The starting design is an antibody Fv modelled against ribosome-binding factor A from Candidatus Stercoripulliclostridium, possibly just one domain of that protein.

The target: MKIERVNSEIRKELMELITLEVKDPRVHDCEMLSIMRAETTGDLKYCKVYVSVMGSPDPAGVISGLNAASGYLRNELFARLKIRAVPELIFVLDDSIEYGLKIDRILKELNKDEKK

The starting design: VH: EVQLQESGPSLVKPSQTLSLTCSVTGDSITSKSWSWIRKFPGNKLEYMGYIASDGGAKYHPSLKSRISITRDTSKNQYYLQLNSVTTEDTATYYCARDPRSYWGQGTSVTVSS VL: DIVLTQSPATLSVTPGDSVSLSCRASQSVYIYLHWYQQKSHESPRLLIKYAIVRASGIPSRFSGSGSGTDFTLSINSVETEDFGMYFCQQGFTFPATFGGGTKLEIK

A model of the two together, with the target as the first chain:
Amino acid sequence: MKIERVNSEIRKELMELITLEVKDPRVHDCEMLSIMRAETTGDLKYCKVYVSVMGSPDPAGVISGLNAASGYLRNELFARLKIRAVPELIFVLDDSIEYGLKIDRILKELNKDEKK
Amino acid sequence: EVQLQESGPSLVKPSQTLSLTCSVTGDSITSKSWSWIRKFPGNKLEYMGYIASDGGAKYHPSLKSRISITRDTSKNQYYLQLNSVTTEDTATYYCARDPRSYWGQGTSVTVSS
Amino acid sequence: DIVLTQSPATLSVTPGDSVSLSCRASQSVYIYLHWYQQKSHESPRLLIKYAIVRASGIPSRFSGSGSGTDFTLSINSVETEDFGMYFCQQGFTFPATFGGGTKLEIK
Repeated sequence: MKIERVNSEIRKELMELITLEVKDPRVHDCEMLSIMRAETTGDLKYCKVYVSVMGSPDPAGVISGLNAASGYLRNELFARLKIRAVPELIFVLDDSIEYGLKIDRILKELNKDEKK
Repeated sequence: EVQLQESGPSLVKPSQTLSLTCSVTGDSITSKSWSWIRKFPGNKLEYMGYIASDGGAKYHPSLKSRISITRDTSKNQYYLQLNSVTTEDTATYYCARDPRSYWGQGTSVTVSS
Repeated sequence: DIVLTQSPATLSVTPGDSVSLSCRASQSVYIYLHWYQQKSHESPRLLIKYAIVRASGIPSRFSGSGSGTDFTLSINSVETEDFGMYFCQQGFTFPATFGGGTKLEIK
């Protein structure tokens, strides 16, 4: 399986798992949480998961909560992806230039809901 | 439109408890996080803490032993209690919605014998 | 706590000048840096959120840039209504902290 496909599948499945299965209140104390990209090492040992967090009084706490759940999430990914090995997950905040350009779109979506 | 208004005493004696109310109109206090911020003489701002949409509160570590932030969802109000005040607690107190696009007008509180 | 250092402390300008205000964080706050304006006897007013996004109703002469530890608020062609205090605030890690402010005053 190519690394790009592994990254795509991890990103897709993690978003659903975090939404439905992670109970840590730190993770859900925000208006929006998105997985922006996943970067898996070629040996499939590690995957860095870049996360966007908006509307949180403590974004650092959201990342800590996700990393505290990383073992659980890895086990759930194993069941869903049916691959030989699932990498260890490392959650970080997204700092890419593409992220900077995307922030305006995300915040416009949140502000649209507030005006109603 | 969202509006916040602080109310409470303007003068409190040392060692007493400062109690402030923030009245919110135009939004439900269960929809966002709501904070208390104070501005000291000399223009220094301090974030005191917040109450989250689920009712959980979090406090600045330097205040944790004497601060309480609570709410009454039926009145759409949230509250600040600051125990054992000293003259160093003299400040203008603001309530605000996170992200801090909406602030109250502020209420000036003096702690003096 | 994350320390935010604003410079200069005071900036004296003539209306029509363009200016830049600096905010430096003691550690990375990623994009979680916000800018406020406060005029005498008024509440703080949010200008820029998440380093670069203008808040609703803020004139386009205000813009923000930077990420991580170094942030800039720019005012293109200062108007008389812009004089007052400017604060940065980090919202990355609790507790939120504010810079000491930059006073923008008429020359």

Numbering runs sequentially along each chain and follows no antibody scheme. Binder residues are marked HC (heavy chain) or LC (light chain), and unmarked residues belong to the target. Structures and outcomes all come from computation, so effects on binding are informed guesses, not measurements.

The light chain makes most of the contacts. Its CDR1 and CDR2 lie against strand residues V53, M54 and L93 and a helix bearing Y99, I103 and L107, while its CDR3 meets D58 and A60. The heavy chain touches E31 and P57 and forms salt bridges with D58 and E114. Each round builds on the baseline, the best design so far.

Round 1 tries HC K32→L/Y50→H. The lysine rests on E31 and pairs with E114, and the tyrosine rests on P57. Against the baseline, predicted binding is equivalent. Leucine keeps E31 and histidine keeps P57, while HC D98 and HC P99 pick up contacts with P57 and G55, perhaps offsetting the lost salt bridge. The baseline stands.

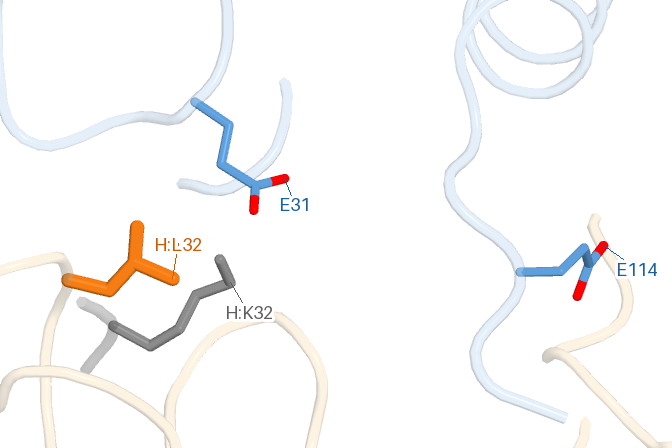
HC K32→L beside E31 and E114, with the old side chain gray, the new one orange and target residues blue. In every panel, a dashed line is a polar contact in that particular model; some don't hold up in repeat predictions, and the text doesn't count them.

Round 2 is LC I31→R/F92→Y. The isoleucine touches M54, Y99 and I103; the phenylalanine lies on A60 and L93 and shares a backbone hydrogen bond with A60. Predicted binding is preserved, leaving the baseline unchanged. Tyrosine reproduces the old ring's contacts, but arginine only grazes D94, S96 and G100. The contacts don't explain why that lost packing goes unpunished.

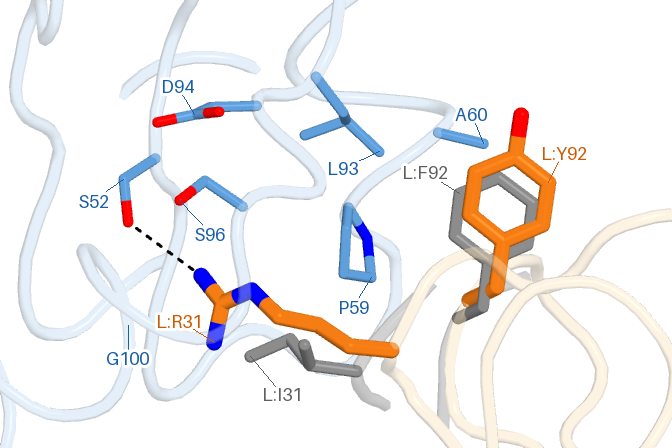
LC I31→R/F92→Y with A60, L93, D94, S96 and G100.

Round 3 replaces two lysines with HC K58→N/LC K49→Q. The first pairs with D58; the second, a framework residue, touches L107 and hydrogen-bonds to N111. Modelled recognition stays intact, and the baseline holds. Neither amide finds a steady partner, though HC D54 gains P25 and HC D98 gains P57. Both lysines look dispensable, possibly because water competes for their polar contacts.

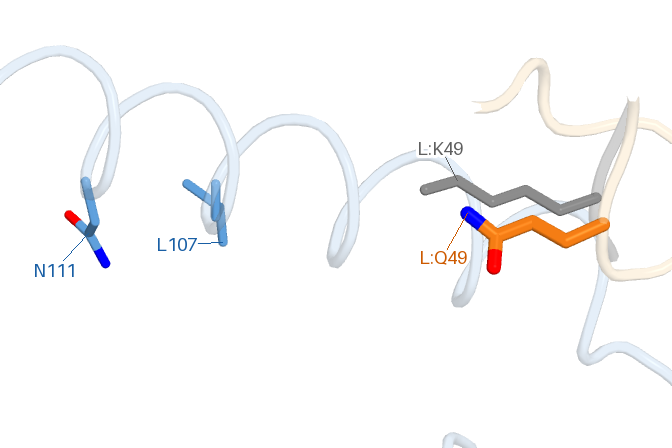
LC K49→Q near L107 and N111.

Round 4 combines HC S53→K/LC F92→Y. The serine has no steady contact, and the phenylalanine sits on A60 and L93. The prediction comes out better, and this becomes the baseline. Tyrosine retains the ring's contacts, lysine brushes C30 and E31, and HC Y50 gains a hydrogen bond to D29. A positive charge may suit this acidic stretch, but neither substitution is tested alone.

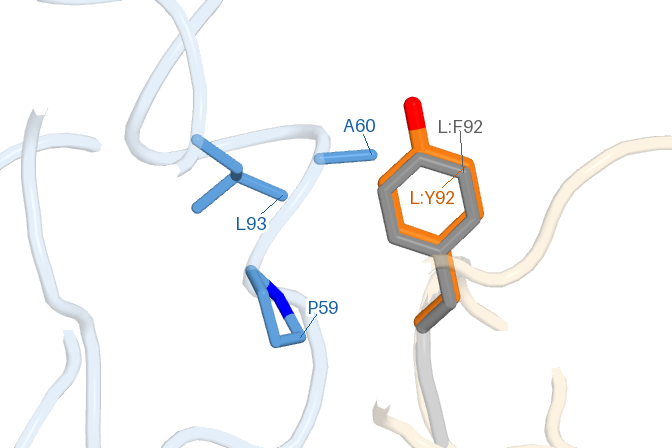
LC F92→Y against P59, A60 and L93.

Round 5 tests LC I31→Q/F94→E. The isoleucine now touches Y99 and I103, while the phenylalanine lies against D58 and hydrogen-bonds to it through the backbone. Predicted binding is diminished, so the pair is dropped. Glutamine holds only Y99, glutamate sits close to the like-charged D58, and HC K58 loses its salt bridge. Repulsion is a plausible cause, perhaps compounded by thinner packing.

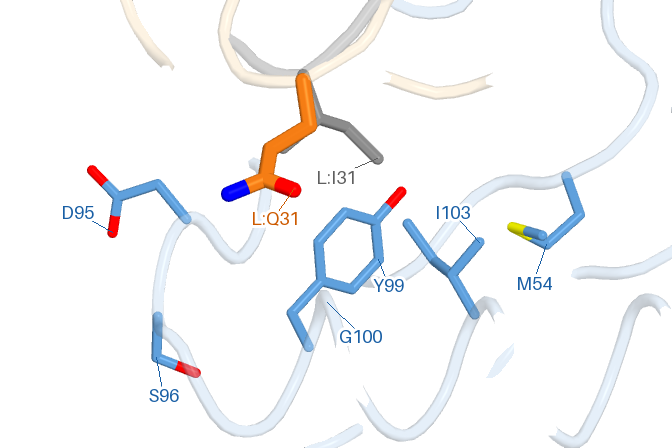
LC I31→Q near M54, Y99 and I103.

In round 6, HC R97→N/LC T93→N replaces an arginine paired with E114 and a threonine that skims D58 and A60. Computed recognition is about the same, and the baseline stays. HC N97 loses touch with the target, LC N93 settles on A60, and HC S33 gains a hydrogen bond to D29. Again, a salt bridge to E114 seems optional.

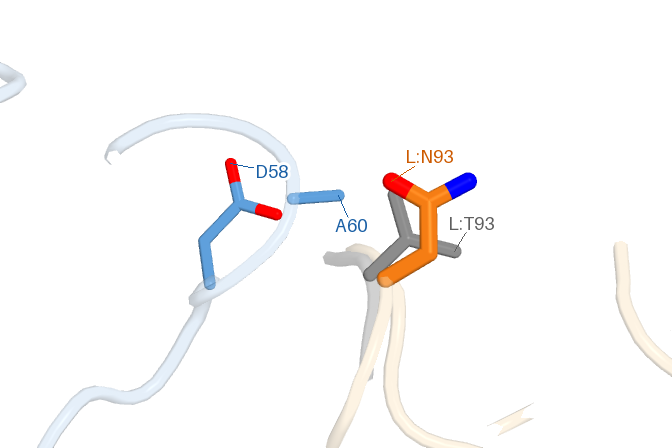
LC T93→N beside D58 and A60.

Round 7 is HC K53→H/D98→Y. Both old residues make only light contact, the lysine with C30 and E31, the aspartate with E31 and P57. The model rates the pair level with the baseline, which stays. Histidine grazes H28 and D29, while tyrosine spreads over G55, S56 and P57 and hydrogen-bonds to the S56 backbone. Extra contact brings no evident net gain.

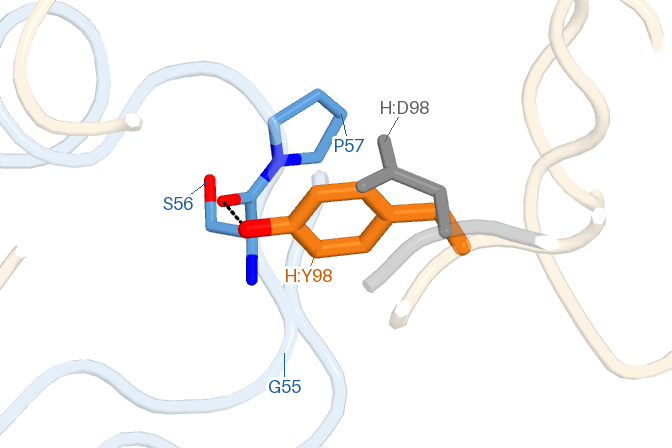
HC D98→Y along G55, S56 and P57.

Round 8 tries LC V53→I/G91→T. The valine rests on L107, and the glycine lies lightly against S56, P57 and P59. Expected binding is weaker, and the pair is discarded. Isoleucine shifts to I103 and D104, while threonine still only skims the loop. The contacts offer no clear explanation, though a branched side chain in place of glycine could strain LC CDR3.

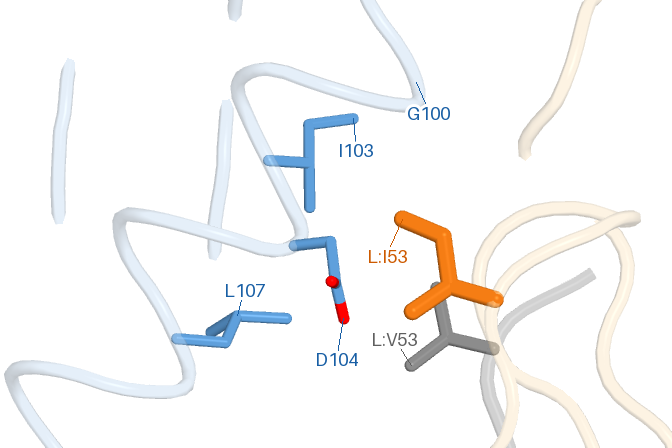
LC V53→I beside I103, D104 and L107.

Round 9 brings HC K58→E/LC Y50→L. The lysine pairs with D58; the tyrosine covers M54, I103 and L107 and hydrogen-bonds to the G55 backbone. Predicted recognition is far poorer, so the baseline remains. Glutamate makes no steady contact, and leucine keeps only I103. Since round 3 tolerates losing this lysine, the missing tyrosine is the likelier cause, though added negative charge may contribute.

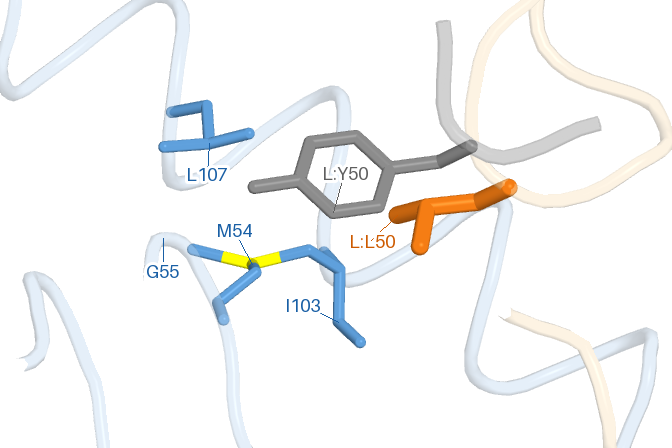
LC Y50→L with M54, G55, I103 and L107.

Round 10 tests HC R97→Q/LC Y32→V. The arginine pairs with E114, while the tyrosine lies on P59 and L93 and hydrogen-bonds to the V53 backbone. The result is predicted to be worse and is set aside. Glutamine disengages, and valine hardly reaches P59 or L93. The arginine is expendable in round 6, which points toward the lost ring and its hydrogen bond.

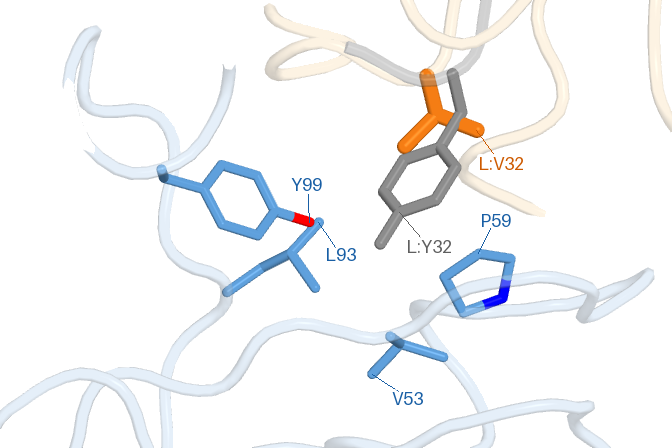
LC Y32→V near V53, P59 and L93.

Round 11 replaces two tyrosines with LC Y30→Q/Y50→D. The first touches L93 and D95, and the second spans M54, G55, I103 and L107. Modelled binding falls sharply, and neither is kept. Glutamine retains L93, but aspartate has no steady contact, and neighbouring LC I31 and LC K49 lose their packing on the helix. A small, charged side chain probably cannot cover this hydrophobic patch.

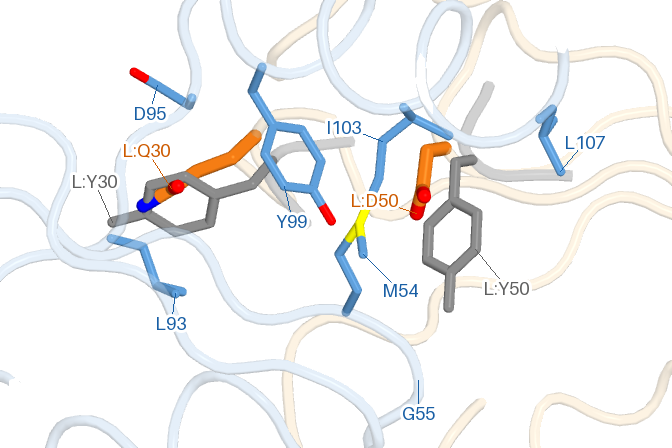
LC Y30→Q/Y50→D with M54, L93, D95, I103 and L107.

Round 12 is LC Y92→W/F94→K, changing the ring on A60 and L93 and the ring on D58. Computed recognition is poorer, and the baseline stays. Tryptophan keeps the old contacts and adds P59. Lysine touches D58 without forming a salt bridge, while HC K58 loses its own. The larger ring may fit awkwardly, or the two lysines may interfere with each other.

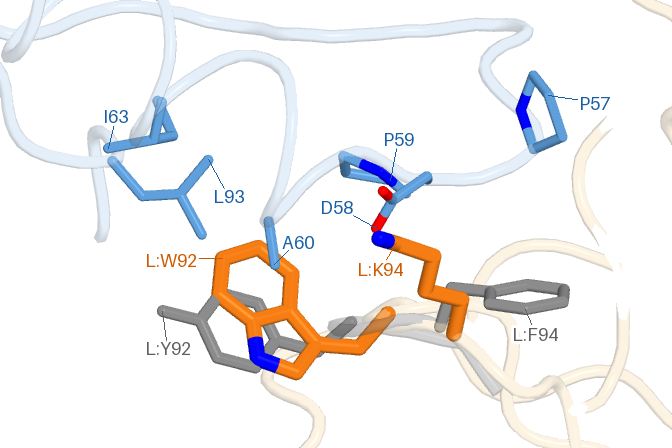
LC Y92→W/F94→K with D58, P59, A60 and L93.

Round 13 tries LC Y30→F/F94→N, where the tyrosine touches L93 and D95 and the phenylalanine meets D58. The prediction is roughly equivalent, so nothing carries forward. The new phenylalanine keeps L93, and asparagine only brushes D58. Neither the hydroxyl of LC Y30 nor the ring of LC F94 appears essential.

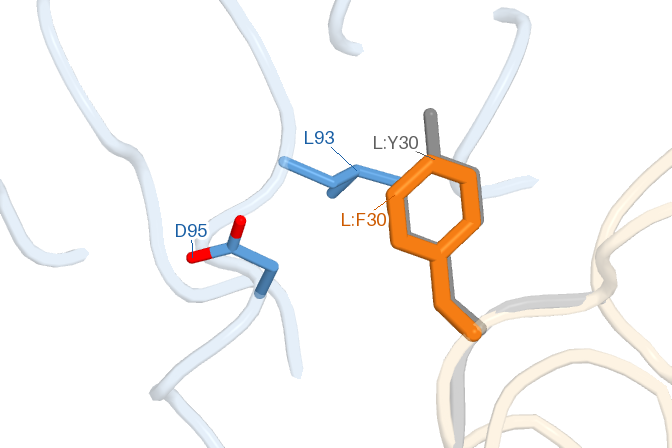
LC Y30→F beside L93 and D95.

Round 14 tests LC Y32→F/Y92→R. Both tyrosines touch L93; the first also contacts P59 and the V53 backbone, the second A60. Predicted binding is greatly diminished, and the pair is dropped. Phenylalanine still packs but lacks the hydroxyl to bond with V53. Arginine keeps the backbone bond to A60 but loses the packing there and on L93. Either loss could be responsible.

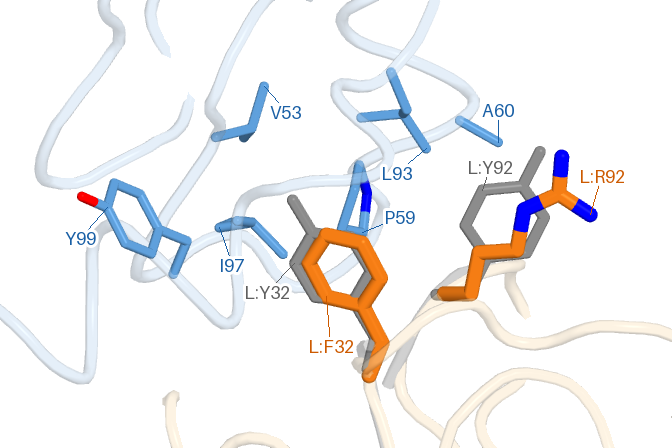
LC Y32→F/Y92→R with V53, P59, A60 and L93.

Round 15 pairs HC Y50→D/LC F94→I. The tyrosine hydrogen-bonds to D29 and rests on P57, and the phenylalanine lies against D58. Recognition is modelled as intact, with no change of baseline. Aspartate just reaches P57, isoleucine stays on D58, and HC K58 gains a salt bridge to D29, which may compensate for the lost hydrogen bond.

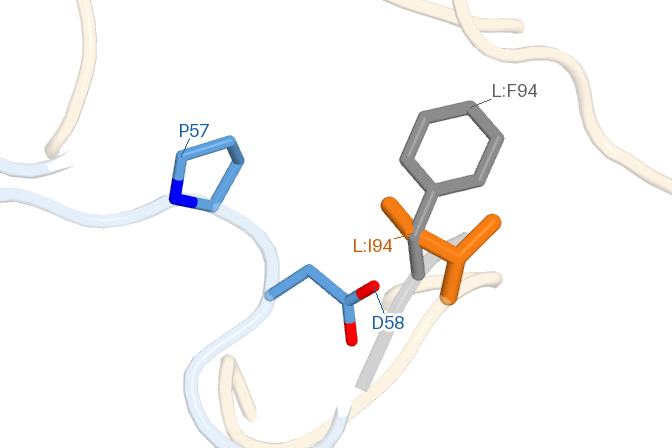
LC F94→I near P57 and D58.

Round 16 is LC I31→F/T93→S. The isoleucine touches Y99 and I103, and the threonine skims D58 and A60. This pair is predicted to be better and becomes the baseline. Phenylalanine covers D95, Y99, G100 and I103, serine skims the same residues as threonine, and LC Y32 gains packing on V53, although HC R97 loses E114. The broad ring probably fills the space over G100, which has no side chain, but serine may share the credit.

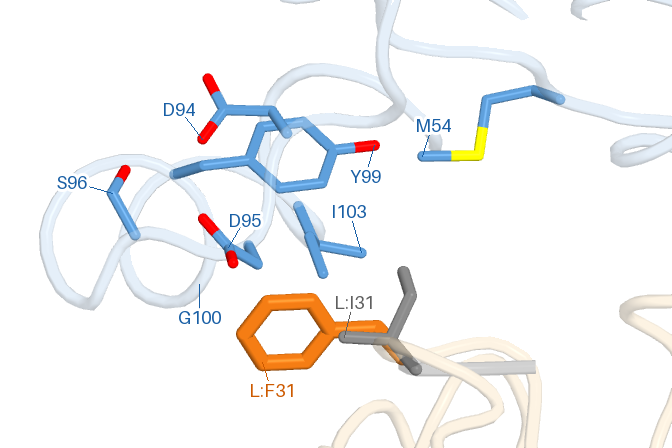
LC I31→F with D95, Y99, G100 and I103.

Round 17 tries HC S33→D/LC F94→Y. The serine rests on P57, and the phenylalanine on D58. Expected binding drops steeply, so the baseline holds. Tyrosine keeps the old ring's contacts, but aspartate lands near D29, and packing on E31, V53 and D104 is lost elsewhere. Repulsion between the two aspartates is the likelier explanation.

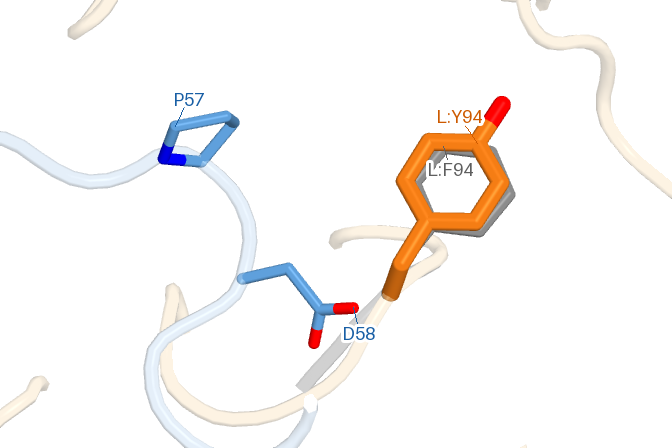
LC F94→Y beside P57 and D58.

Round 18 tests HC K53→W/LC Y92→L. In this baseline the lysine hydrogen-bonds to the C30 backbone, while the tyrosine covers A60 and L93. Predicted recognition is much poorer, and the pair is discarded. Tryptophan packs on H28 and D29 and bonds to the H28 backbone; leucine keeps A60 but loses L93. That echoes the arginine in round 14, suggesting a ring is needed to reach L93, though the bulky tryptophan may also hurt.

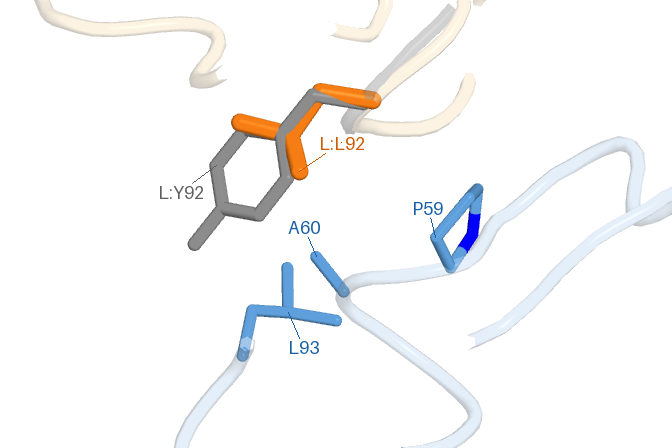
LC Y92→L with P59, A60 and L93.

The best design is the round 16 baseline, carrying HC S53→K and LC I31→F/F92→Y/T93→S. It is predicted to bind far better than the start, with a confidently modelled interface.

Its sequence: VH: EVQLQESGPSLVKPSQTLSLTCSVTGDSITSKSWSWIRKFPGNKLEYMGYIAKDGGAKYHPSLKSRISITRDTSKNQYYLQLNSVTTEDTATYYCARDPRSYWGQGTSVTVSS VL: DIVLTQSPATLSVTPGDSVSLSCRASQSVYFYLHWYQQKSHESPRLLIKYAIVRASGIPSRFSGSGSGTDFTLSINSVETEDFGMYFCQQGYSFPATFGGGTKLEIK

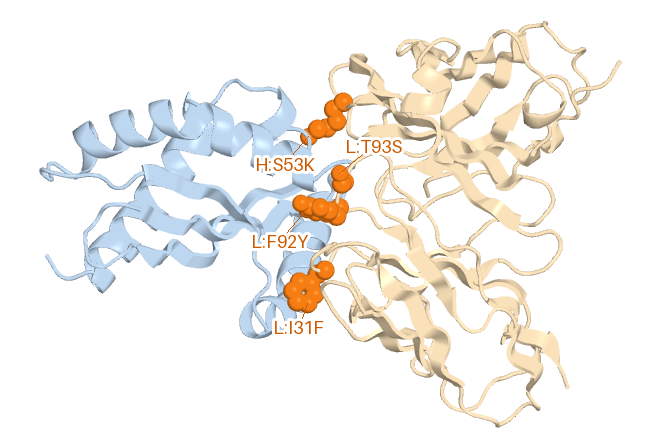
The final complex, with the target pale blue, the binder pale orange and side chains changed from the start as orange spheres.

For this target, the predictions favor an aromatic light chain surface, though paired substitutions make each position's role an inference. Keep tyrosine at LC 50 to cover M54, I103 and L107 and bond to the G55 backbone, and at LC 32 to cover P59 and L93 and bond to the V53 backbone. Phenylalanine suits LC 31 over Y99, G100 and I103, and tyrosine or phenylalanine suits LC 92 over A60 and L93. Stay with valine at LC 53 and glycine at LC 91, which fare worse when enlarged together.

The edges are more forgiving. Lysine or histidine serves at HC 53, LC 94 accepts uncharged isoleucine or asparagine, and individual salt bridges to D58 and E114 appear optional. The predictions argue against an acid at HC 33 beside D29, either charge at LC 94 beside D58, and trading the central rings for smaller or charged side chains.